# An antibody Fv against a DUF1934 family protein

The target, a DUF1934 family protein from Erysipelotrichaceae: MTPFIVLKDLTNDEVVYEGEGTIRTQGGLQVIEFGGKDGAFRYSFDDRHCEITSRQEVTVHLNVGLDPVSHGWIDTPYGRIDVETFTKKYEIQNNVVEVAYTLSLHGNEQLFHFKLEIQEKE

The starting Fv: VH: QVQLVQSGSELKKPGASVKVSCKASGYNITKYSMNWVRQAPGQGLEWMGWIDTKAGKPTYAQGFTGRFVFSLDTSVSTAYLQISSLKAEDTAVYYCARQEDVPLSRLLYIHVMDVWGQGTTVTVSS VL: DIQMTQSPSTLSASVGDRVTITCRASQSYELFLAWYQQKPGKAPKLLIYKASTLQSGVPSRFSGSGSGTEFTLTISSLQPDDFATYYCQQELFFLFTFGQGTKLEIK

Structure prediction before any mutation:
């Protein structure tokens, strides 16, 4: 199945990705991959939890979901940096995954708000 | 041309207050967060914190959570630093600096201070 | 918090010299460092971000390198206009800790 994926950054009001991706079910989780050379994304999720991976110059791994306090990390060529996540919104409705969360390190944080839309090609 | 223009030098007595302005021109102030940096005479740069110019929410570095207030007036494209109950140790040059967000991935940004105001000297003496 | 330690504190050099300034972080962060130049009486100016990327308008004699806990700023052939104090800064998640500065004096 070749779904059409739209990832929107709601903080900056822009489309981050628009194009084909893949969907599969693995161990009771939905796994969606997209992005290719310029920034691969992987969402692995169910109704309570989502693991998000993004790879570009570094690879960012995040855990978000209904349990708001969680763990993430950044893989770099020189080592791993651990971060904390705090989920502010996790909603799945009508093939849309909407996540708002903070990443924090040493008491400082960044806020992110993304909307992942999944459309089936017909 | 993008620039930040700060208010002029201030001479104050201990116990007074001061409000430093930082006027942005050449860009929309709500698109970039604003940092404040202090430099005491003969000393290095010290980050004081920043204000999220979209939400108007300040964040203060450790040591700046009391007498220092960041604020914003988007109608005149100006950020402000207010220092109350001035002490001699507040004598310094105060800079505003625009934050540029640079992606490392689509889920992670770093932040640099790409445009600086000319600085405002605040002198506190009896 | 992250401590940024610069060395040397003061460096004297002649026009034409190759100059290297070092910044050491107390924890390992390899992509998250900026360098700023400050001339007397002036505001700082961004030179380098992400450890090695030159800001637009910065002369090519400036370069940055490093990884982990140790980063360097190099001026390949020192010019009179390069007399200034140089600061490194951590850039990740508003961990904007500056190094104490390196004053570069022209002989």
């Amino acid at each position: 199945m070749t779904p059409f994926i739209v990832l929107k950054d709601l903080t900056n009001d822009e489309v981050v990705y628009e194009g084909e991706g893949t969907i599969r079910t693995q161990g009771g989780l939905q796994v969606i991959e997209f992005g290719g050379k310029d920034g691969a994304f992987r969402y692995s999720f169910d109704d309570r939890h989502c693991e998000i991976t993004s790879r570009q110059e570094v690879t960012v791994h995040l855990n978000v979901g209904l349990d708001p306090v969680s763990h993430g990390w950044i893989d770099t060529p020189y080592g791993r940096i651990d971060v904390e996540t705090f989920t502010k919104k996790y909603e799945i409705q009508n093939n849309v995954v909407e996540v708002a969360y903070t990443l924090s390190l040493h008491g400082n944080e960044q806020l992110f708000h993304f909307k992942l839309e999944i459309q089936e090609k017909e | 041309q993008v620039q930040l223009v700060q208010s002029g030098s201030e001479l104050k007595k201990p116990g007074a207050s001061v409000k430093v302005s930082c006027k942005a021109s050449g860009y929309n102030i709500t698109k970039y967060s604003m940092n404040w940096v202090r430099q005491a005479p003969g000393q290095g740069l010290e980050w004081m914190g920043w204000i999220d110019t979209k939400a108007g929410k300040p964040t203060y570095a450790q040591g700046f959570t009391g007498r220092f207030v960041f604020s914003l007036d988007t109608s005149v494209s100006t950020a402000y630093l207010q220092i109350s109950s001035l002490k001699a140790e507040d004598t310094a040059v105060y800079y505003c600096a625009r934050q540029e967000d640079v992606p490392l991935s689509r889920l992670l940004y770093i932040h640099v201070m790409d445009v600086w105001g000319q600085g405002t000297t605040v002198t506190v003496s009896s | 918090d992250i401590q940024m330690t610069q060395s040397p504190s003061t460096l004297s050099a002649s026009v034409g010299d190759r100059v290297t300034i070092t910044c050491r972080a107390s924890q390992s962060y390899e992509l998250f460092l900026a360098w700023y130049q400050q001339k007397p009486g002036k505001a700082p100016k961004l030179l380098i971000y992400k450890a090695s990327t030159l800001q637009s308008g910065v002369p090519s004699r400036f370069s940055g390198s490093g990884s982990g806990t140790e980063f360097t700023l190099t001026i390949s052939s020192l010019q009179p206009d390069d007399f200034a104090t140089y600061y490194c800064q951590q850039e990740l998640f508003f961990l904007f800790t500056f190094g104490q500065g390196t004053k570069l004096e022209i002989k």

The site spans several target strands and their loops. CDR-H3 meets a largely hydrophobic surface around V60, L62 and F112, while the light chain covers Y78, I81 and L103 through Q110. Antibody residues are marked heavy or light and numbered sequentially along each chain; unmarked residues belong to the target.

Every structure and binding effect described here is a computer prediction, not a measurement.

## CDR-L3 and the hydrophobic patch

The first mutant combines light L92→I and light F93→V, and predicted binding is weaker. The light F93 ring spreads across target I74, V83, L103, L105, N108 and Q110, whereas valine reaches only L105. Either side chain at light 92 merely grazes I81, and heavy Y109 loses its hold on Q110 and F112. Losing the ring is the likeliest cause, though it is not tested alone.

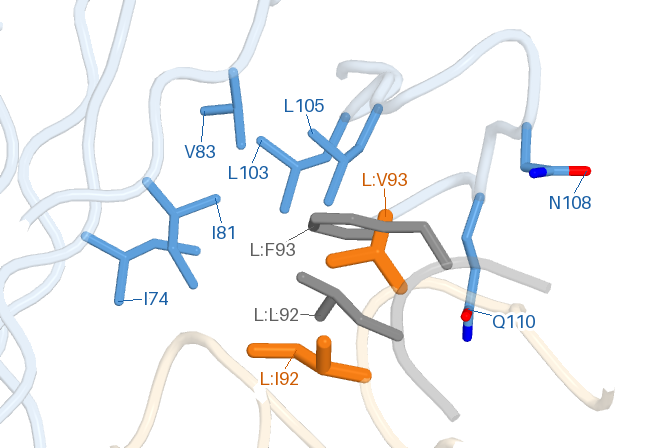
Light F93→V and L92→I near target I74, V83, L103 and L105, with old side chains gray, new ones orange and target residues blue. Dashes in these pictures mark polar contacts in a single prediction; some don't hold up in repeat predictions, and the text doesn't count them.

## The strands beneath CDR-H3

Heavy L107→N with heavy L108→F strengthens predicted binding. Leucine at heavy 107 packs against I52, S54, V60, L62 and F114. Asparagine gives up I52 and F114 but hydrogen-bonds to S54 and Y101, suggesting that this greasy surface rewards a partner for its hydroxyls. Heavy F108 keeps the I74 contact and drops V60, while heavy L104 adds backbone bonding to V58. This mutant becomes the parent, against which others are judged.

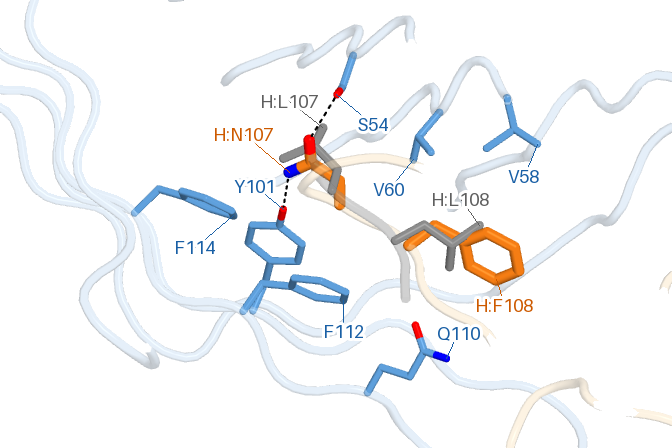
Heavy L107→N and L108→F with target S54, V60, Y101 and F114.

With heavy F108→I and light L31→R, predicted binding is much weaker. Isoleucine touches both V60 and I74, and arginine keeps the leucine's packing on Y78, G79 and I81 while bonding to the Y78 backbone. Heavy L104 stops packing on E57, but the contacts hardly explain so large a drop.

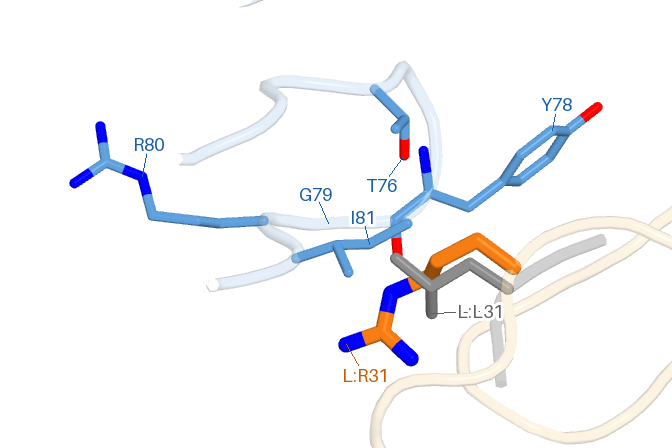
Light L31→R beside target Y78, G79 and I81.

Predicted binding is also far weaker for heavy N107→R with light F93→Y. No reliable bound structure emerges, so new contacts cannot be read. Arginine may be too long and charged for the asparagine's place against V60 and L62, or the tyrosine hydroxyl may sit poorly near V83 and L103.

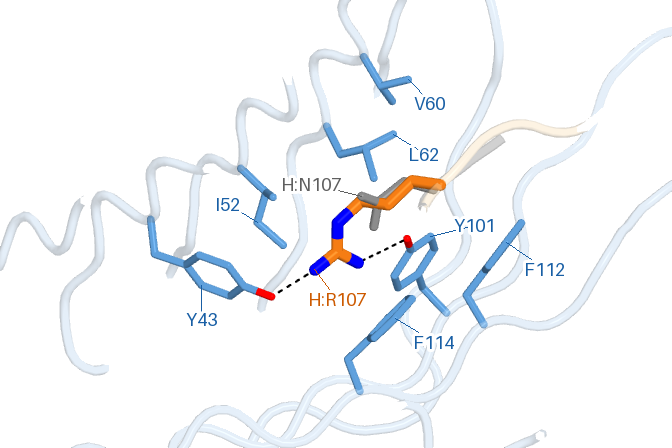
Heavy N107→R among target I52, V60, L62 and Y101.

## The edge at Q110 and F112

Pairing heavy Y109→R with light L31→D gives weaker predicted binding. Arginine preserves the tyrosine's backbone bond to Q110 and its packing on F112, and adds a bond to the L111 backbone. Aspartate only brushes Y78 and I81, where leucine packed. A short, charged group plausibly suits that nonpolar surface poorly.

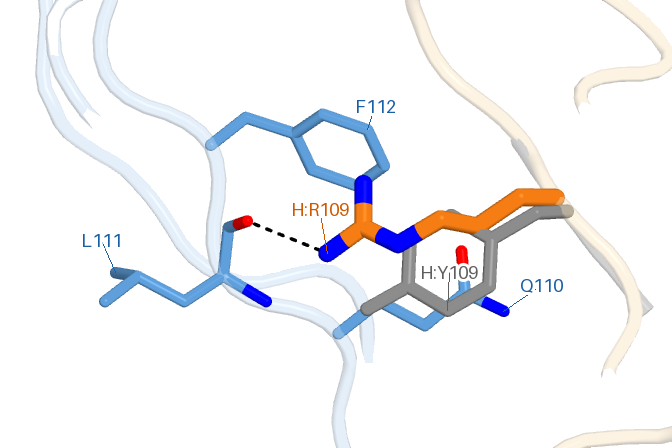
Heavy Y109→R next to target Q110, L111 and F112.

Heavy Y109→S and light L95→H leave predicted binding much weaker. Serine retains the backbone bond to Q110 but no longer covers F112. Histidine, like the leucine it replaces, only skims L105, H106 and N108. The lost aromatic packing is therefore the more apparent cost.

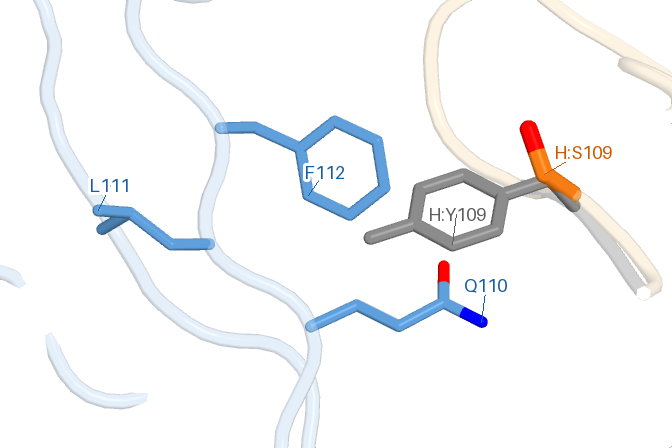
Heavy Y109→S next to target Q110, L111 and F112.

## CDR-H3 beside S54 and Q56

For heavy S105→L with heavy R106→T, predicted binding is far weaker. Leucine extends the serine's Q56 contact to S54, R55 and V60, but heavy N107 loses its S54 bond and V60 packing. Threonine keeps V16 and bonds to Q56, yet lacks the arginine's salt bridge to E14 and its reach to F41 and F114. Both crowding and the lost charge pair may contribute.

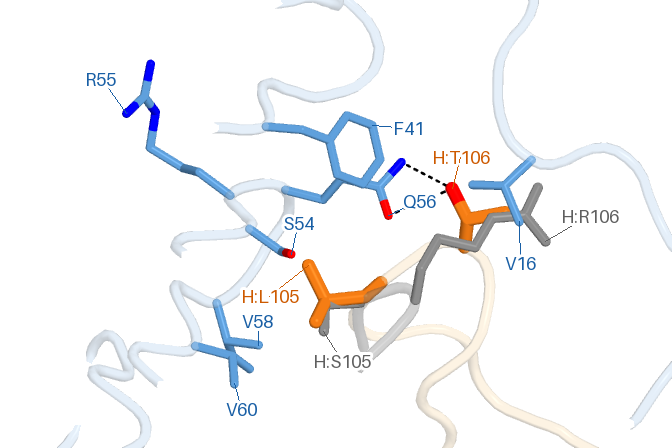
Heavy R106→T and S105→L with target V16, F41, S54 and Q56.

Combining heavy S105→L with heavy N107→L makes predicted binding much weaker, with no dependable docking. Leucine cannot form the asparagine's bonds to S54 and Y101. The starting design does accommodate heavy L107, however, so suspicion also falls on heavy L105 or on the combination.

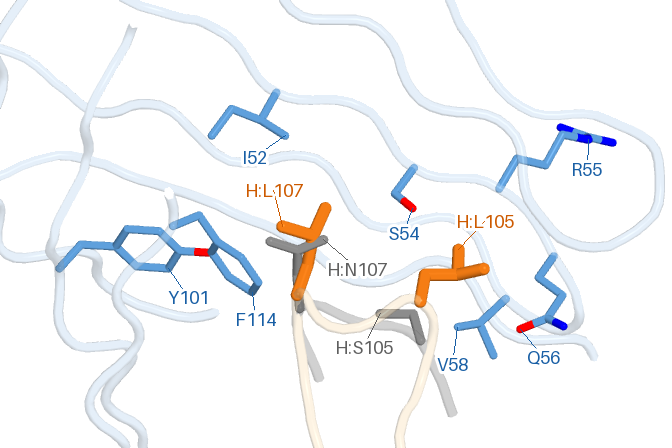
Heavy N107→L and S105→L near target I52, S54, Q56 and Y101.

Heavy S105→N with light L95→S leaves predicted binding about the same. Asparagine bonds to S54 and to the backbones of S54 and V58, while heavy N107 loses its S54 bond and heavy R106 leaves F41. These gains and losses may cancel. Light 95 remains marginal, its serine just grazing N108, and the parent is retained.

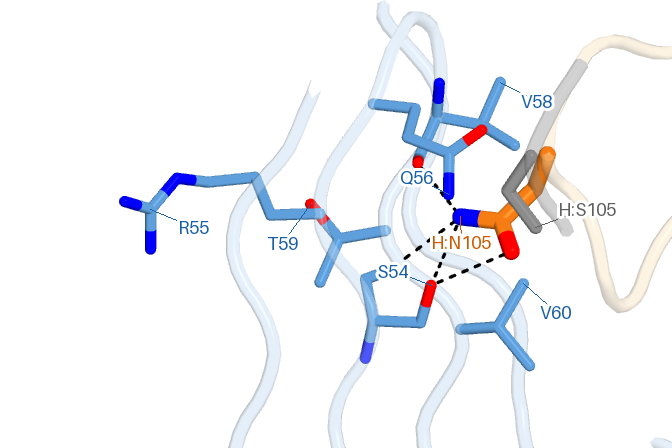
Heavy S105→N beside target S54, Q56, V58 and V60.

Predicted binding is stronger with heavy S105→D and light F94→Y. Where serine only packed on Q56, aspartate bonds to S54 and the backbones of R55 and Q56, and packs on V60. Heavy N107 keeps its own S54 bond. Light 94 trades packing on N108 for a faint touch on E109, so the compact hydrogen-bond acceptor is the more plausible source of the gain. Both substitutions pass into the new parent.

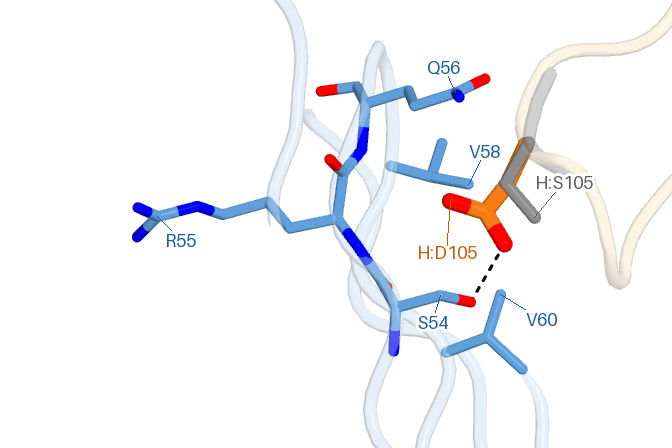
Heavy S105→D beside target S54, R55, Q56 and V60.

## The light chain around Y78 and I81

Light E30→P together with light L92→I yields stronger predicted binding. Isoleucine adds L105 to the leucine's I81 contact. Proline barely reaches Y78, and glutamate had no stable partner, but the surroundings shift: light F32 gains P77 and light F71 gains Y78, while light L31 releases Y78, G79 and R80. Proline may act by shaping CDR-L1. This pair is carried forward, and the tolerance of light I92 here further implicates light V93 in the first mutant.

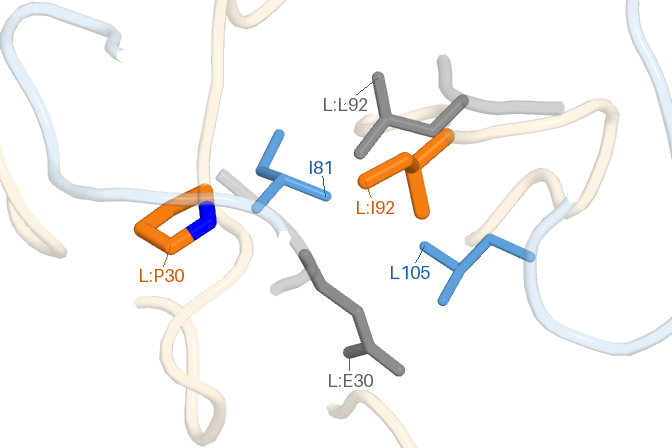
Light L92→I and E30→P with target I81 and L105.

Light S52→F with light L95→S weakens predicted binding. Phenylalanine reaches Y78, where serine had no steady contact, but light F71 loses Y78, light F32 loses P77 and light L31 loses I81. Light 95 only swaps a slight touch on H106 for one on N108. The new ring may displace better packing than it supplies.

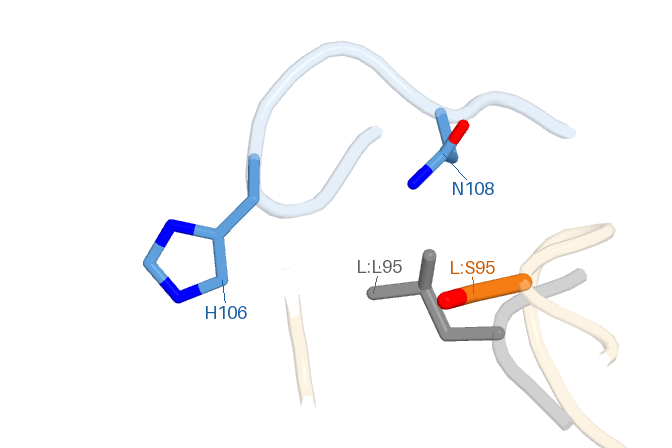
Light L95→S near target H106 and N108.

Predicted binding is essentially unchanged by light A51→L and light Y94→H. Leucine packs on Y78, which alanine scarcely touched, while light F32 leaves P77 and Y78 and light L31 moves from I81 to Y78. Histidine stays peripheral near E109, as tyrosine was. This looks like an even exchange, and the parent stands.

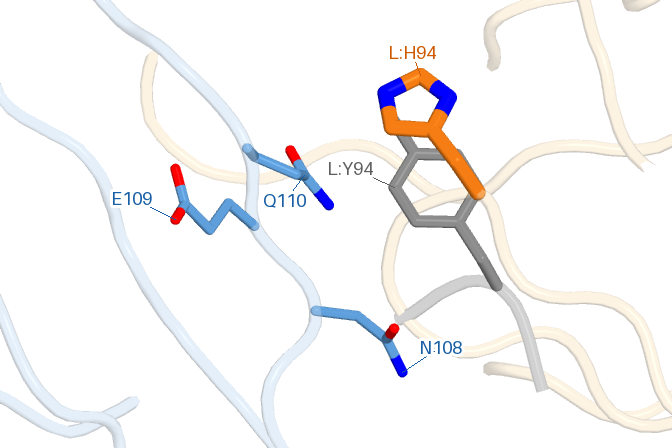
Light Y94→H near target N108, E109 and Q110.

## Across CDR-H3 and the light-chain loops

Heavy D105→R with light F32→I makes predicted binding far weaker. Arginine stretches to G39 and F41 and bonds to Q56, abandoning the aspartate's bonds to S54 and the nearby backbone. Heavy L104 also loses its backbone pairing with E57 and V58. Isoleucine only brushes Y78, where the light F32 ring packed on P77 and Y78. Either disruption could be costly.

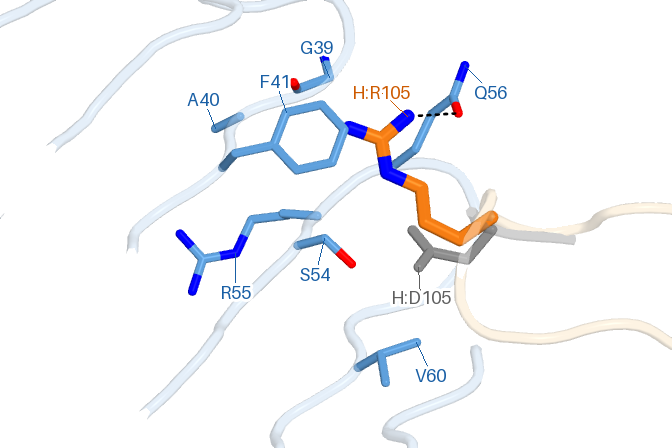
Heavy D105→R among target G39, F41, S54 and Q56.

With heavy Y109→H and light F93→D, predicted binding is much weaker. Histidine loses both the Q110 backbone bond and the F112 packing. Aspartate gains bonds to the backbones of L105 and H106 but gives up V83, L103, E109 and Q110, and light I92 leaves I81. The new polar bonds apparently cannot make up for the packing of the two lost side chains.

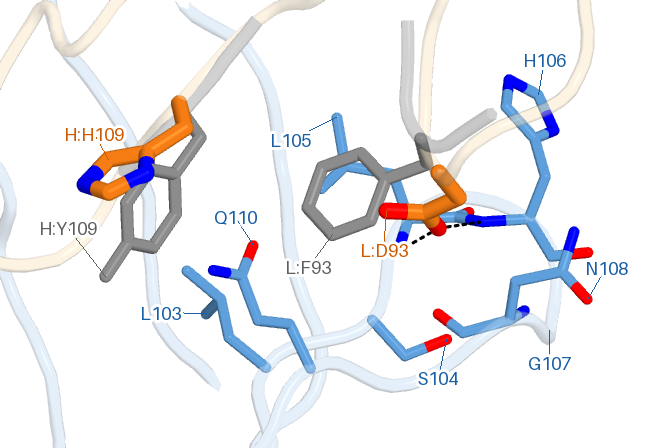
Light F93→D and heavy Y109→H with target L103, L105, H106 and Q110.

## The whole interface

The best design carries heavy S105→D, L107→N and L108→F with light E30→P, L92→I and F94→Y. Its predicted binding is much stronger than that of the starting Fv, and its interface is modelled with confidence.

Its sequence: VH: QVQLVQSGSELKKPGASVKVSCKASGYNITKYSMNWVRQAPGQGLEWMGWIDTKAGKPTYAQGFTGRFVFSLDTSVSTAYLQISSLKAEDTAVYYCARQEDVPLDRNFYIHVMDVWGQGTTVTVSS VL: DIQMTQSPSTLSASVGDRVTITCRASQSYPLFLAWYQQKPGKAPKLLIYKASTLQSGVPSRFSGSGSGTEFTLTISSLQPDDFATYYCQQEIFYLFTFGQGTKLEIK

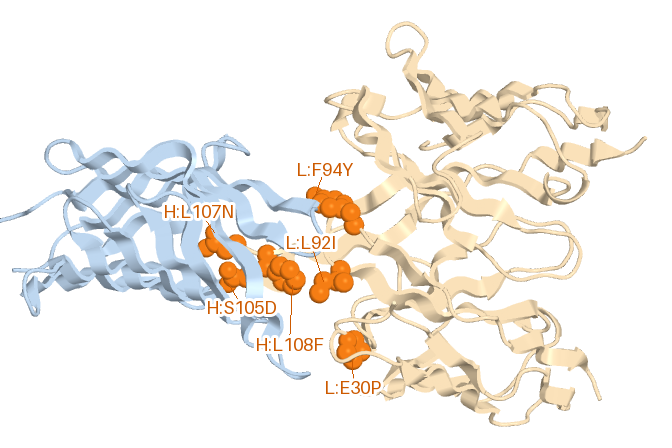
The final complex, with the target pale blue, the Fv pale orange and side chains that differ from the start as orange spheres.

Since substitutions come in pairs, preferences at single positions are inferred. In CDR-H3, the predictions favor compact polar side chains around target S54: aspartate at heavy 105, which also bonds to the backbone, and asparagine at heavy 107, which also reaches Y101. They favor preserving the heavy L104 backbone pairing with E57 and V58, and the salt bridges from heavy R106 to E14 and light K50 to E57.

Elsewhere they favor hydrophobic cover: phenylalanine at light 93 over V83, L103 and L105, tyrosine at heavy 109 on F112, and phenylalanines at heavy 108 on I74 and light 32 on P77 and Y78. Light L31 and I92 suit I81, with proline at light 30 alongside. Light 94 and 95 appear to contribute little.

The predictions argue against leucine or arginine at heavy 105, arginine at heavy 107, charge at light 31, and smaller side chains in place of the interface's aromatic rings. Extra bulk against Y78 brings no predicted gain when existing packing gives way to it.